Client: A tryptophan lies on a helix in the site I am interested in, on an AlpA family transcriptional regulator from Oxalobacteraceae.

The target: MNQPKKFLRLPAVIDIVGIQRTAIYERIKAGNFPKPISLGPRAVVWDSTEIASWQEDCIASARSPTPT

My starting nanobody: DVQLVESGGGLVNPGGSLRLSCAASGRTGVFNAMGWFRQAPGKEREFVVAIRISGRTKDAVSLEGRFTISRDNAKNTVYLQINSLRPEDTAVYYCASVENNRYIINYLESDFDYWGQGTLVTVSS

In silico complex, binder last:
Amino acid sequence: MNQPKKFLRLPAVIDIVGIQRTAIYERIKAGNFPKPISLGPRAVVWDSTEIASWQEDCIASARSPTPT
Amino acid sequence: DVQLVESGGGLVNPGGSLRLSCAASGRTGVFNAMGWFRQAPGKEREFVVAIRISGRTKDAVSLEGRFTISRDNAKNTVYLQINSLRPEDTAVYYCASVENNRYIINYLESDFDYWGQGTLVTVSS
């Protein structure tokens, strides 16, 4: 099944995930957040399905039994 | 340290089914993802299927849905159900996992942090 993806610019990503620019880029550097997609010079976006998948992982991790 | 141990490999007839297991030890939490790769003789290791901490799964399209992953959190174990086995499915099957602080999207071999030693599946021809 082929559904169109929604490209999100950084302000929309911030609004959806609830963390700010600096925290997003720190997580990207650490490999803990979806990497942006370059559409050209100075045009970076995020795939909305990847953002949703990241959110699902975060929720599952937070609700996992006893972290140590 | 983290150890992944596969089991359940063996010789099967074409059209048959097999269930592989991968038990993880040396860790007190869950992995962000666990999955299966395979390497046929003379070929590169290829992605088969994975399950994320969310429960969402992804399988290689070329395998036509014949490979199903499931997870038993109580035993820290994942299973690979292989149906409608074909001679081309003959390979060493590897379990692999992703550290809990990493997000992956493409299931590349280099994205997986821990690997088992593999279990051989042979489909007679």
């Amino acid at each position: 099944m082929n559904q169109p993806k929604k490209f999100l610019r950084l302000p929309a990503v911030i609004d959806i995930v609830g963390i700010q620019r600096t925290a997003i880029y720190e997580r990207i550097k650490a490999g803990n957040f979806p990497k942006p997609i370059s559409l050209g010079p100075r045009a970076v976006v995020w795939d909305s399905t990847e953002i949703a998948s990241w959110q699902e992982d975060c929720i599952a991790s937070a609700r996992s039994p006893t972290p140590t | 340290d983290v150890q992944l141990v596969e089991s359940g490999g063996g010789l099967v007839n074409p059209g048959g089914s097999l269930r592989l297991s991968c038990a993880a030890s040396g860790r007190t939490g869950v992995f962000n993802a666990m999955g299966w790769f395979r390497q046929a003789p003379g070929k590169e290791r290829e992605f088969v299927v994975a399950i994320r901490i969310s429960g969402r799964t992804k399988d290689a399209v070329s395998l036509e849905g014949r490979f199903t992953i499931s997870r038993d959190n109580a035993k820290n174990t994942v299973y690979l159900q292989i149906n409608s086995l074909r001679p081309e499915d003959t390979a060493v099957y590897y379990c692999a996992s992703v550290e809990n602080n990493r997000y992956i999207i493409n299931y590349l071999e280099s994205d997986f942090d821990y690997w088992g030693q593999g279990t051989l599946v042979t489909v007679s021809s």

Consultant: All structures and binding effects here are computed estimates that experiments would have to confirm. Numbering is sequential along each chain rather than by an antibody scheme. Mutations are always in the nanobody, and each trial is compared with the reference, the best design so far.

Client: Take Val30Ser/Asn32Phe/Ser54Tyr first. In CDR1, Val30 grazes target Ser64 and Asn32 grazes target Asp57; in CDR2, Ser54 rests on target Glu56.

Consultant: The combination is predicted to be severely damaging. No reliable pose emerges, perhaps because two new rings crowd the helix.

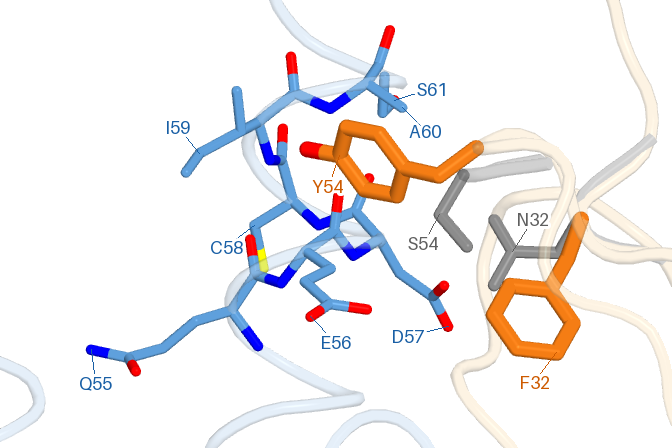
Ser54Tyr and Asn32Phe overlaid on the earlier pose near target Glu56 and Asp57, with old side chains gray, new ones orange and target residues blue. Throughout, dashed lines are the polar contacts of just the one model drawn; only those that persist from model to model count as bonds in the text.

Client: And Arg52Ser/Ile53Glu/Tyr103Phe/Ile105Phe?

Consultant: Arg52 forms a salt bridge with target Asp57, and Ile53 lies against target Asp57, Ala60 and Ser61. In CDR3, Tyr103 contacts target Gly31 through Pro34, Trp54 and Glu50, which Ile105 also touches. This variant is predicted to bind far more weakly. Its placement is uncertain; removing a positive charge and adding a negative one beside Asp57 is plausibly costly.

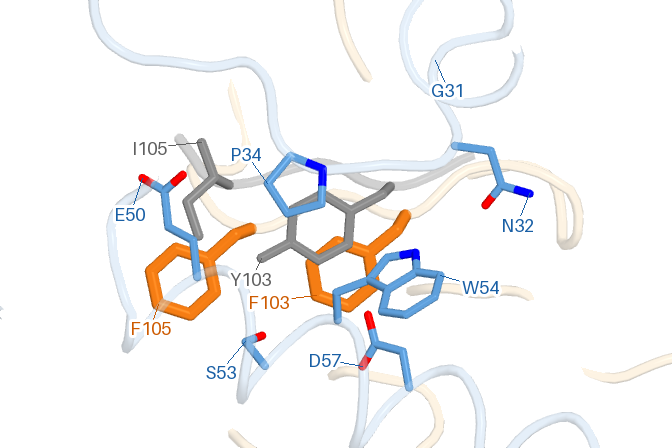
Tyr103Phe and Ile105Phe superimposed on the earlier pose near target Glu50 and Trp54.

Client: What about Ile53Tyr/Arg102Asn/Tyr103Lys? Besides those Ile53 and Tyr103 contacts, Arg102 brushes target Gly31 and Asn32.

Consultant: That is predicted to weaken binding greatly, leaving no dependable pose. Lysine probably cannot replace a flat ring against target Pro34 and Trp54.

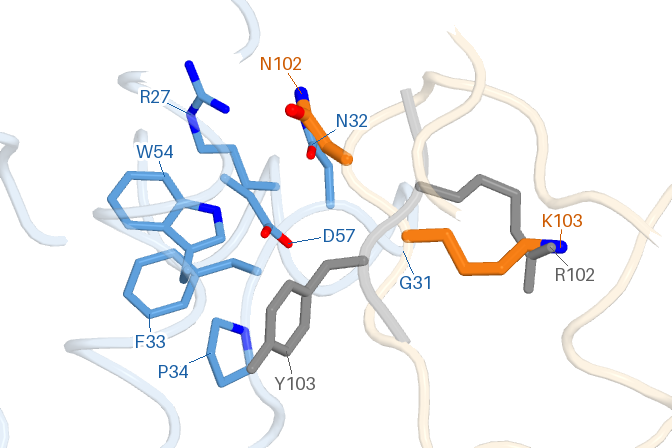
Tyr103Lys and Arg102Asn overlaid on the earlier pose near target Gly31, Pro34 and Trp54.

Client: Ser54Pro/Tyr103Asn changes the serine on target Glu56 and the same tyrosine.

Consultant: The pair is predicted to be strongly deleterious. The complex is unresolved; proline may distort CDR2, while asparagine offers much less packing surface.

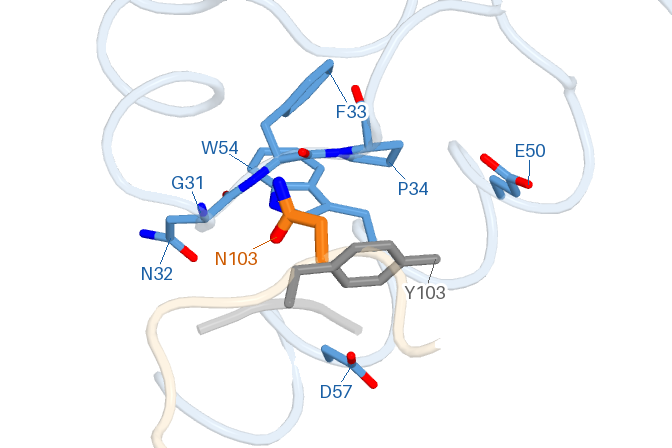
Tyr103Asn set on the earlier pose near target Phe33, Pro34 and Trp54.

Client: How about Asn32Gly/Ile104Glu? Asn32 only skims target Asp57, and Ile104 has no lasting contact.

Consultant: This is predicted to be advantageous, and becomes the reference. Gly32 makes no steady contact, and Ile105 leaves target Glu50. Glu104 forms a backbone hydrogen bond with target Gly31 and lies against target Lys35, whose positive charge may favor it.

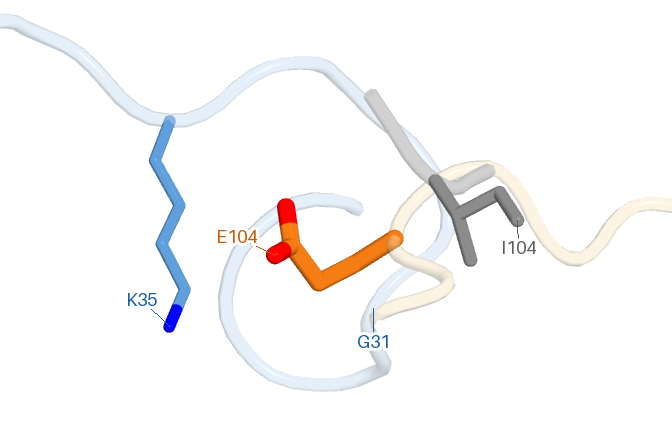
Ile104Glu beside target Gly31 and Lys35.

Client: Next is Asn101Ser/Arg102Asn/Tyr103Phe/Glu104Tyr, along CDR3.

Consultant: Asn101 and Arg102 lightly touch target Asn32, Tyr103 now hydrogen-bonds to target Glu50's side chain as well as its backbone, and Glu104 meets target Gly31 and Lys35. Much weaker binding is predicted. No credible pose remains, possibly because both the Tyr103 hydroxyl and the acid near Lys35 disappear.

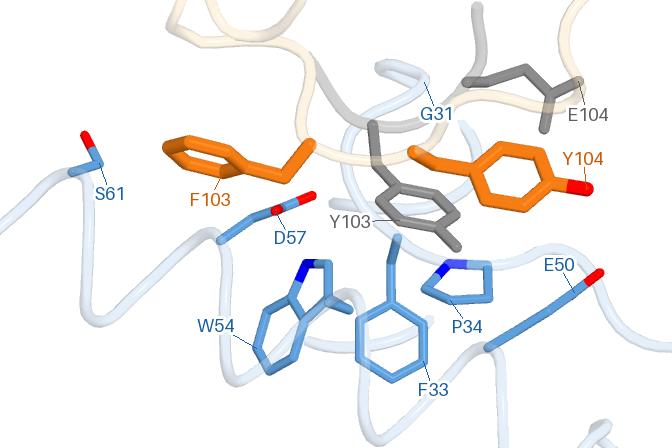
Tyr103Phe and Glu104Tyr with target Gly31, Pro34, Glu50 and Trp54.

Client: Ser54Thr/Tyr103Phe alters that tyrosine and the serine, which now hydrogen-bonds to target Asp57.

Consultant: Though chemically conservative, it is predicted to be highly damaging, with no trustworthy pose. Phenylalanine lacks the hydroxyl likely to engage target Glu50, but threonine's extra methyl could also interfere.

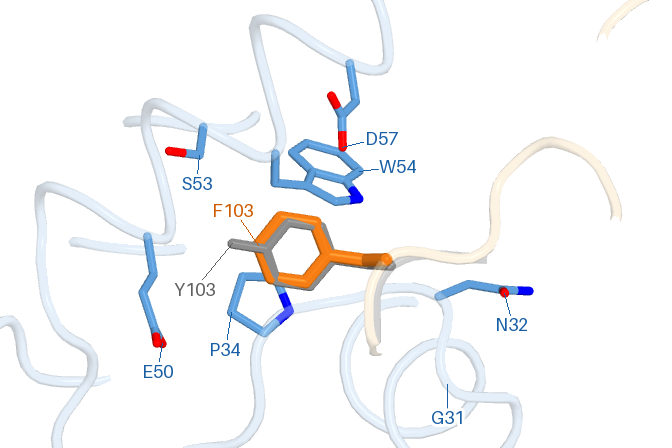
Tyr103Phe near target Glu50, Ser53 and Trp54.

Client: And Val30Thr/Ile53Leu/Ser54Thr/Glu104Tyr? Val30 rests on target Ser64, Ile53 and Ser54 on the helix around target Asp57, and Glu104 on target Gly31 and Lys35.

Consultant: These are predicted to weaken binding sharply. The nanobody finds no settled position despite keeping Tyr103, so CDR2 shape or the Glu104 charge may matter too.

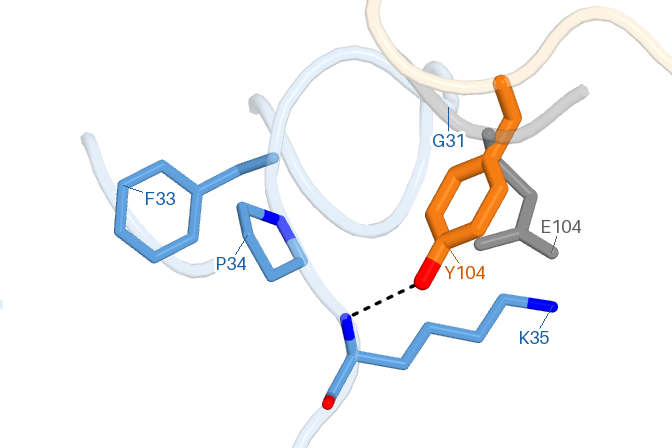
Glu104Tyr next to target Gly31 and Lys35.

Client: Ile53Ser/Ser54Tyr/Arg102Gln changes both of those helix contacts and the arginine grazing target Gly31.

Consultant: The effect is predicted to be very deleterious. Without a firm pose I can only infer lost packing at target Ala60 and crowding near target Glu56.

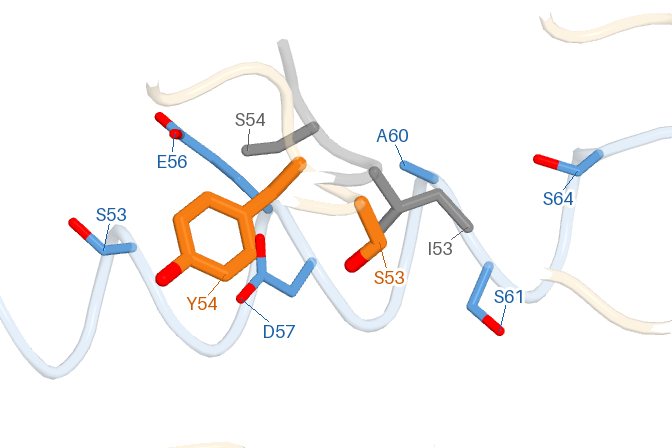
Ser54Tyr and Ile53Ser overlaid on the earlier pose near target Glu56, Asp57 and Ala60.

Client: What of Gly29Phe/Lys58His? Gly29 in CDR1 just reaches target Pro67; Lys58 in CDR2 has no stable contact.

Consultant: The design is predicted to bind more tightly, so it is the new reference. Phe29 covers target Ser64, Pro65 and Pro67, and aromatic rings often pack well on proline. His58 stays clear, while binder Phe31 gains target Ser64 and binder Arg56 forms a salt bridge with target Glu50.

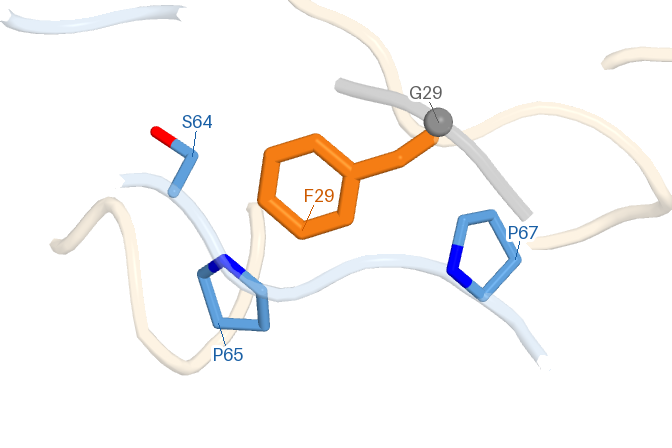
Gly29Phe against target Ser64, Pro65 and Pro67.

Client: Gly32Arg/Glu99Met replaces two residues, in CDR1 and CDR3, with no steady target contact.

Consultant: It is predicted to bind much more weakly. Arg32 gains a salt bridge with target Asp57, and Met99 makes no lasting contact. However, Arg52 loses its packing on Asp57, Phe31 leaves target Ser64, and Arg56 switches from target Glu50 to Glu56. The rearrangement may outweigh the new bridge.

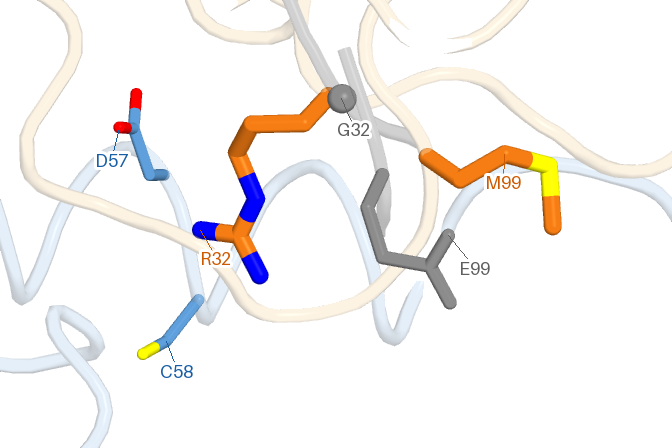
Gly32Arg and Glu99Met with target Asp57 and Cys58.

Client: And Phe29Leu/Ser54Tyr? Phe29 lies on the target's proline-rich tail, and Ser54 bonds to target Asp57.

Consultant: Binding is predicted to weaken drastically, and no convincing pose appears. Tyrosine may again be too large at position 54, though the lost Phe29 ring could contribute.

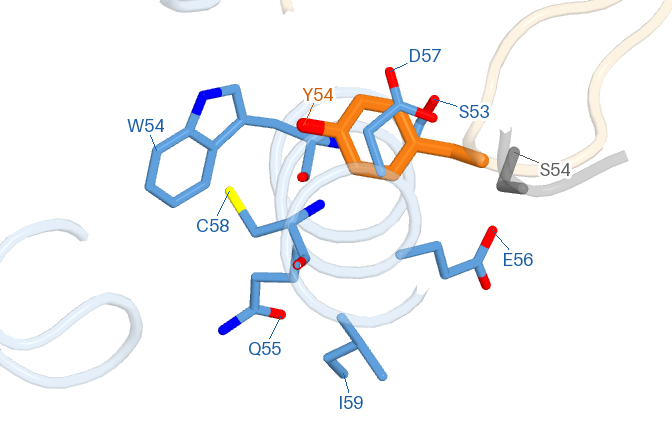
Ser54Tyr placed on the earlier pose near target Glu56 and Asp57.

Client: Then Phe31Ile/Arg56Gln/Asn101Gln. Phe31 touches target Ser61 and Ser64, Arg56 engages target Glu50 and Ser53, and Asn101 skims target Asn32.

Consultant: This is predicted to be damaging. Gln101 settles against Asn32 and Gln56 keeps a hydrogen bond to Ser53, but the salt bridge goes and Ile31 has no steady contact. Losing a positive charge beside this acidic helix is a plausible cause.

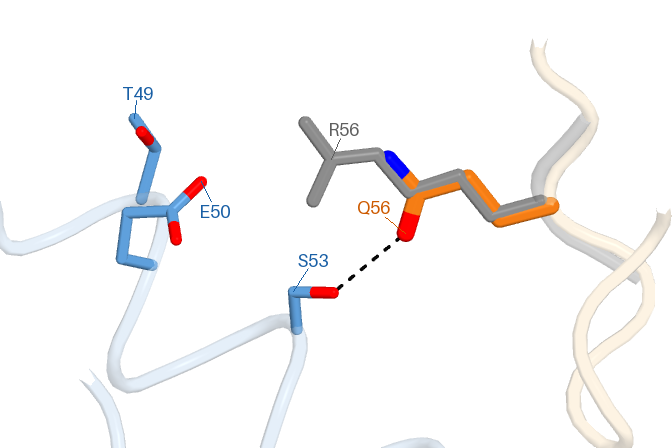
Arg56Gln near target Glu50 and Ser53.

Client: What about Phe29Ser/Ile53Pro/Glu104Asn? These touch, respectively, the target's tail, its Asp57 and Ala60, and its Gly31 and Lys35.

Consultant: They are predicted to be severely deleterious. The binding mode is undefined, perhaps because three separate contact patches change at once.

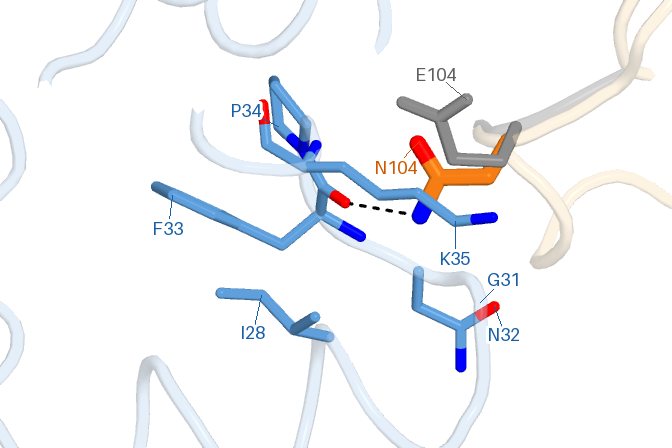
Glu104Asn beside target Gly31 and Lys35.

Client: Thr28Asn/Arg102Ser changes a CDR1 residue brushing target Pro67 and the arginine now resting on target Gly31.

Consultant: Far weaker binding is predicted, with no reliable placement. Such modest contacts do not explain so large a loss.

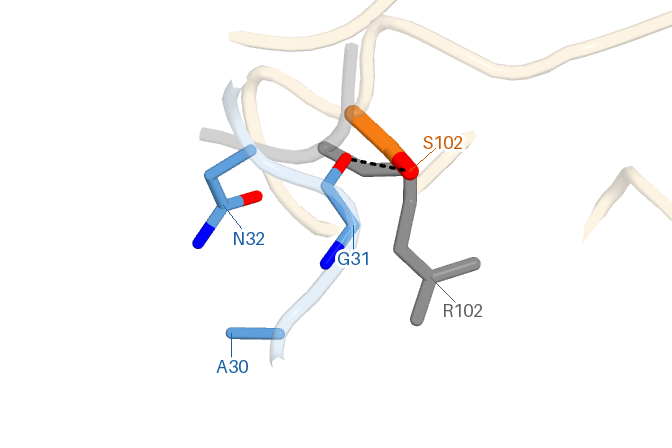
Arg102Ser near target Ala30, Gly31 and Asn32.

Client: And Ile53Met/Tyr103Lys? Ile53 sits on target Asp57 and Ala60; Tyr103 lies against target Trp54 and bonds to target Glu50 and Ser53.

Consultant: The pair is predicted to be heavily damaging. No clear pose survives; flexible chains probably reproduce neither the branched shape nor the ring.

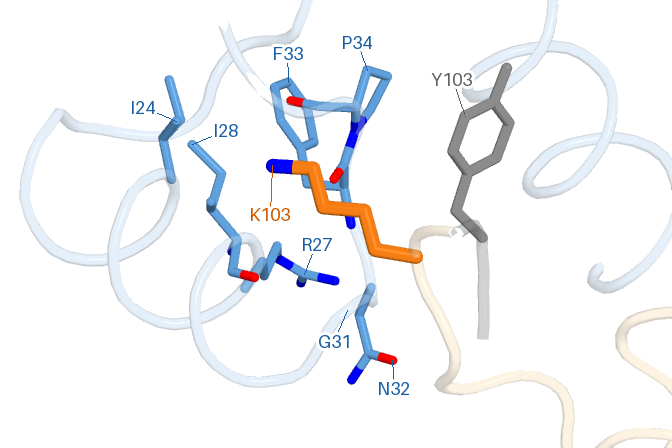
Tyr103Lys overlaid on the earlier pose near target Gly31, Phe33 and Pro34.

Client: Gly32Arg/Glu109Pro/Asp113Ala changes one CDR1 and two CDR3 residues, none in steady contact.

Consultant: It is predicted to be beneficial, and takes over as the reference. The new residues make no steady contact either. Binder Val30 regains target Ser64, and Arg102 bonds to the backbone of target Ala30. Phe31 leaves Ser64, and Arg56 trades target Glu50 and Ser53 for Glu56. The effect may be indirect, through loop shape or charge. Since Gly32Arg also appears in a much poorer variant, its companions evidently matter.

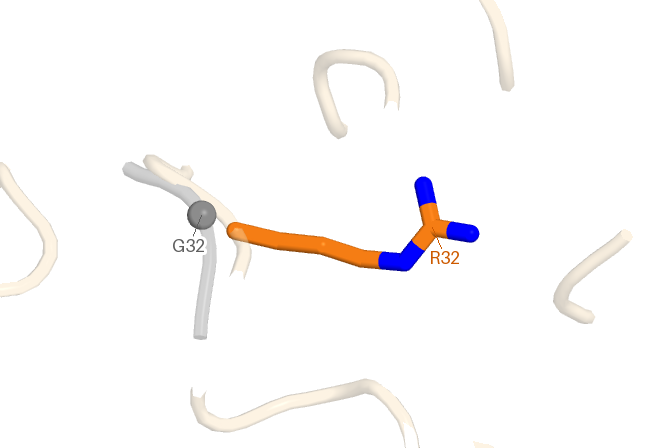
Gly32Arg, with no target residue close enough to be drawn.

Client: How does Arg27Gly/Phe31Ile/Asn100Asp/Ser110Glu fare? Phe31 touches target Ser61, Asn100 grazes target Asn32, and the other two have no lasting contact.

Consultant: The set is predicted to strengthen binding and is carried forward. Gly27 makes a backbone hydrogen bond with target Pro67, on which Ile31 now packs; Asp100 still grazes Asn32, and Glu110 stays clear. Binder Val30 and Arg32 reach target Ser61, and framework Asn76 bonds to the backbone of target Pro65. Glycine's flexibility may let CDR1 fit the tail, giving Ile31 a partner it lacked in the earlier trial.

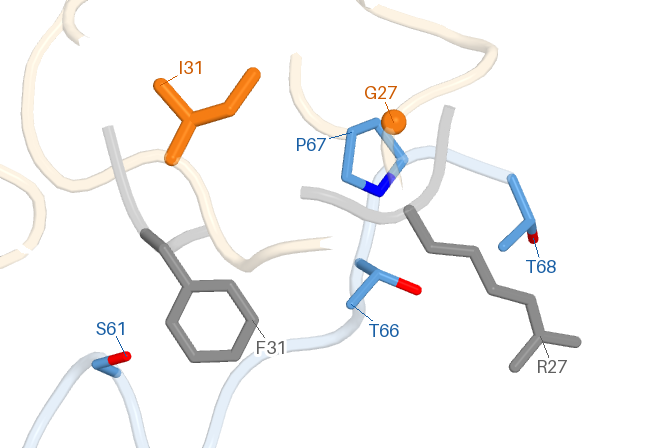
Arg27Gly and Phe31Ile near target Ser61, Thr66 and Pro67.

Client: Which design is best overall?

Consultant: That last one, which has a confidently modelled interface and is predicted to bind far more tightly than the start.

Its sequence: DVQLVESGGGLVNPGGSLRLSCAASGGTFVIRAMGWFRQAPGKEREFVVAIRISGRTHDAVSLEGRFTISRDNAKNTVYLQINSLRPEDTAVYYCASVEDNRYEINYLPEDFAYWGQGTLVTVSS

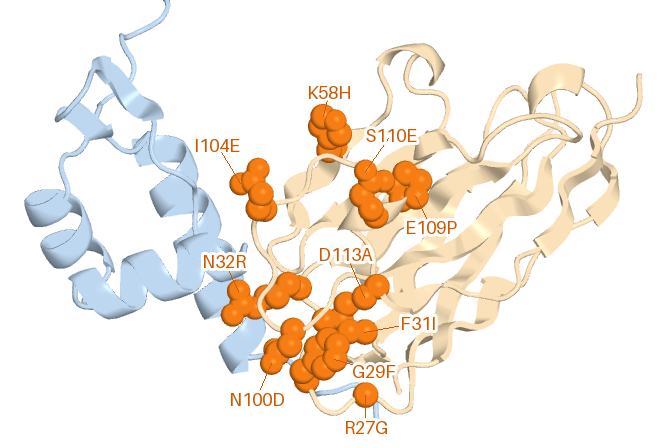
The final complex, target pale blue and binder pale orange, with side chains that differ from the start as orange spheres.

Client: So what does this target want?

Consultant: The predictions favor binder Tyr103, with its ring against target Pro34 and Trp54 and hydrogen bonds to target Glu50 and Ser53. Beside it, they favor Arg102 at target Ala30 and Gly31, and acidic Glu104 near target Lys35. The helix around target Asp57 suits positive Arg52, branched, nonpolar Ile53 and small, hydrogen-bonding Ser54. The target's tail suits a CDR1 with flexible Gly27 and nonpolar Val30 and Ile31.

They disfavor replacing Tyr103, even with phenylalanine, enlarging Ser54, reshaping Ile53, or removing the charges at binder positions 52, 56, 102 and 104. The gains come from changing residues with few or no contacts while keeping that core. Every trial combines mutations, so each residue's individual contribution remains an inference.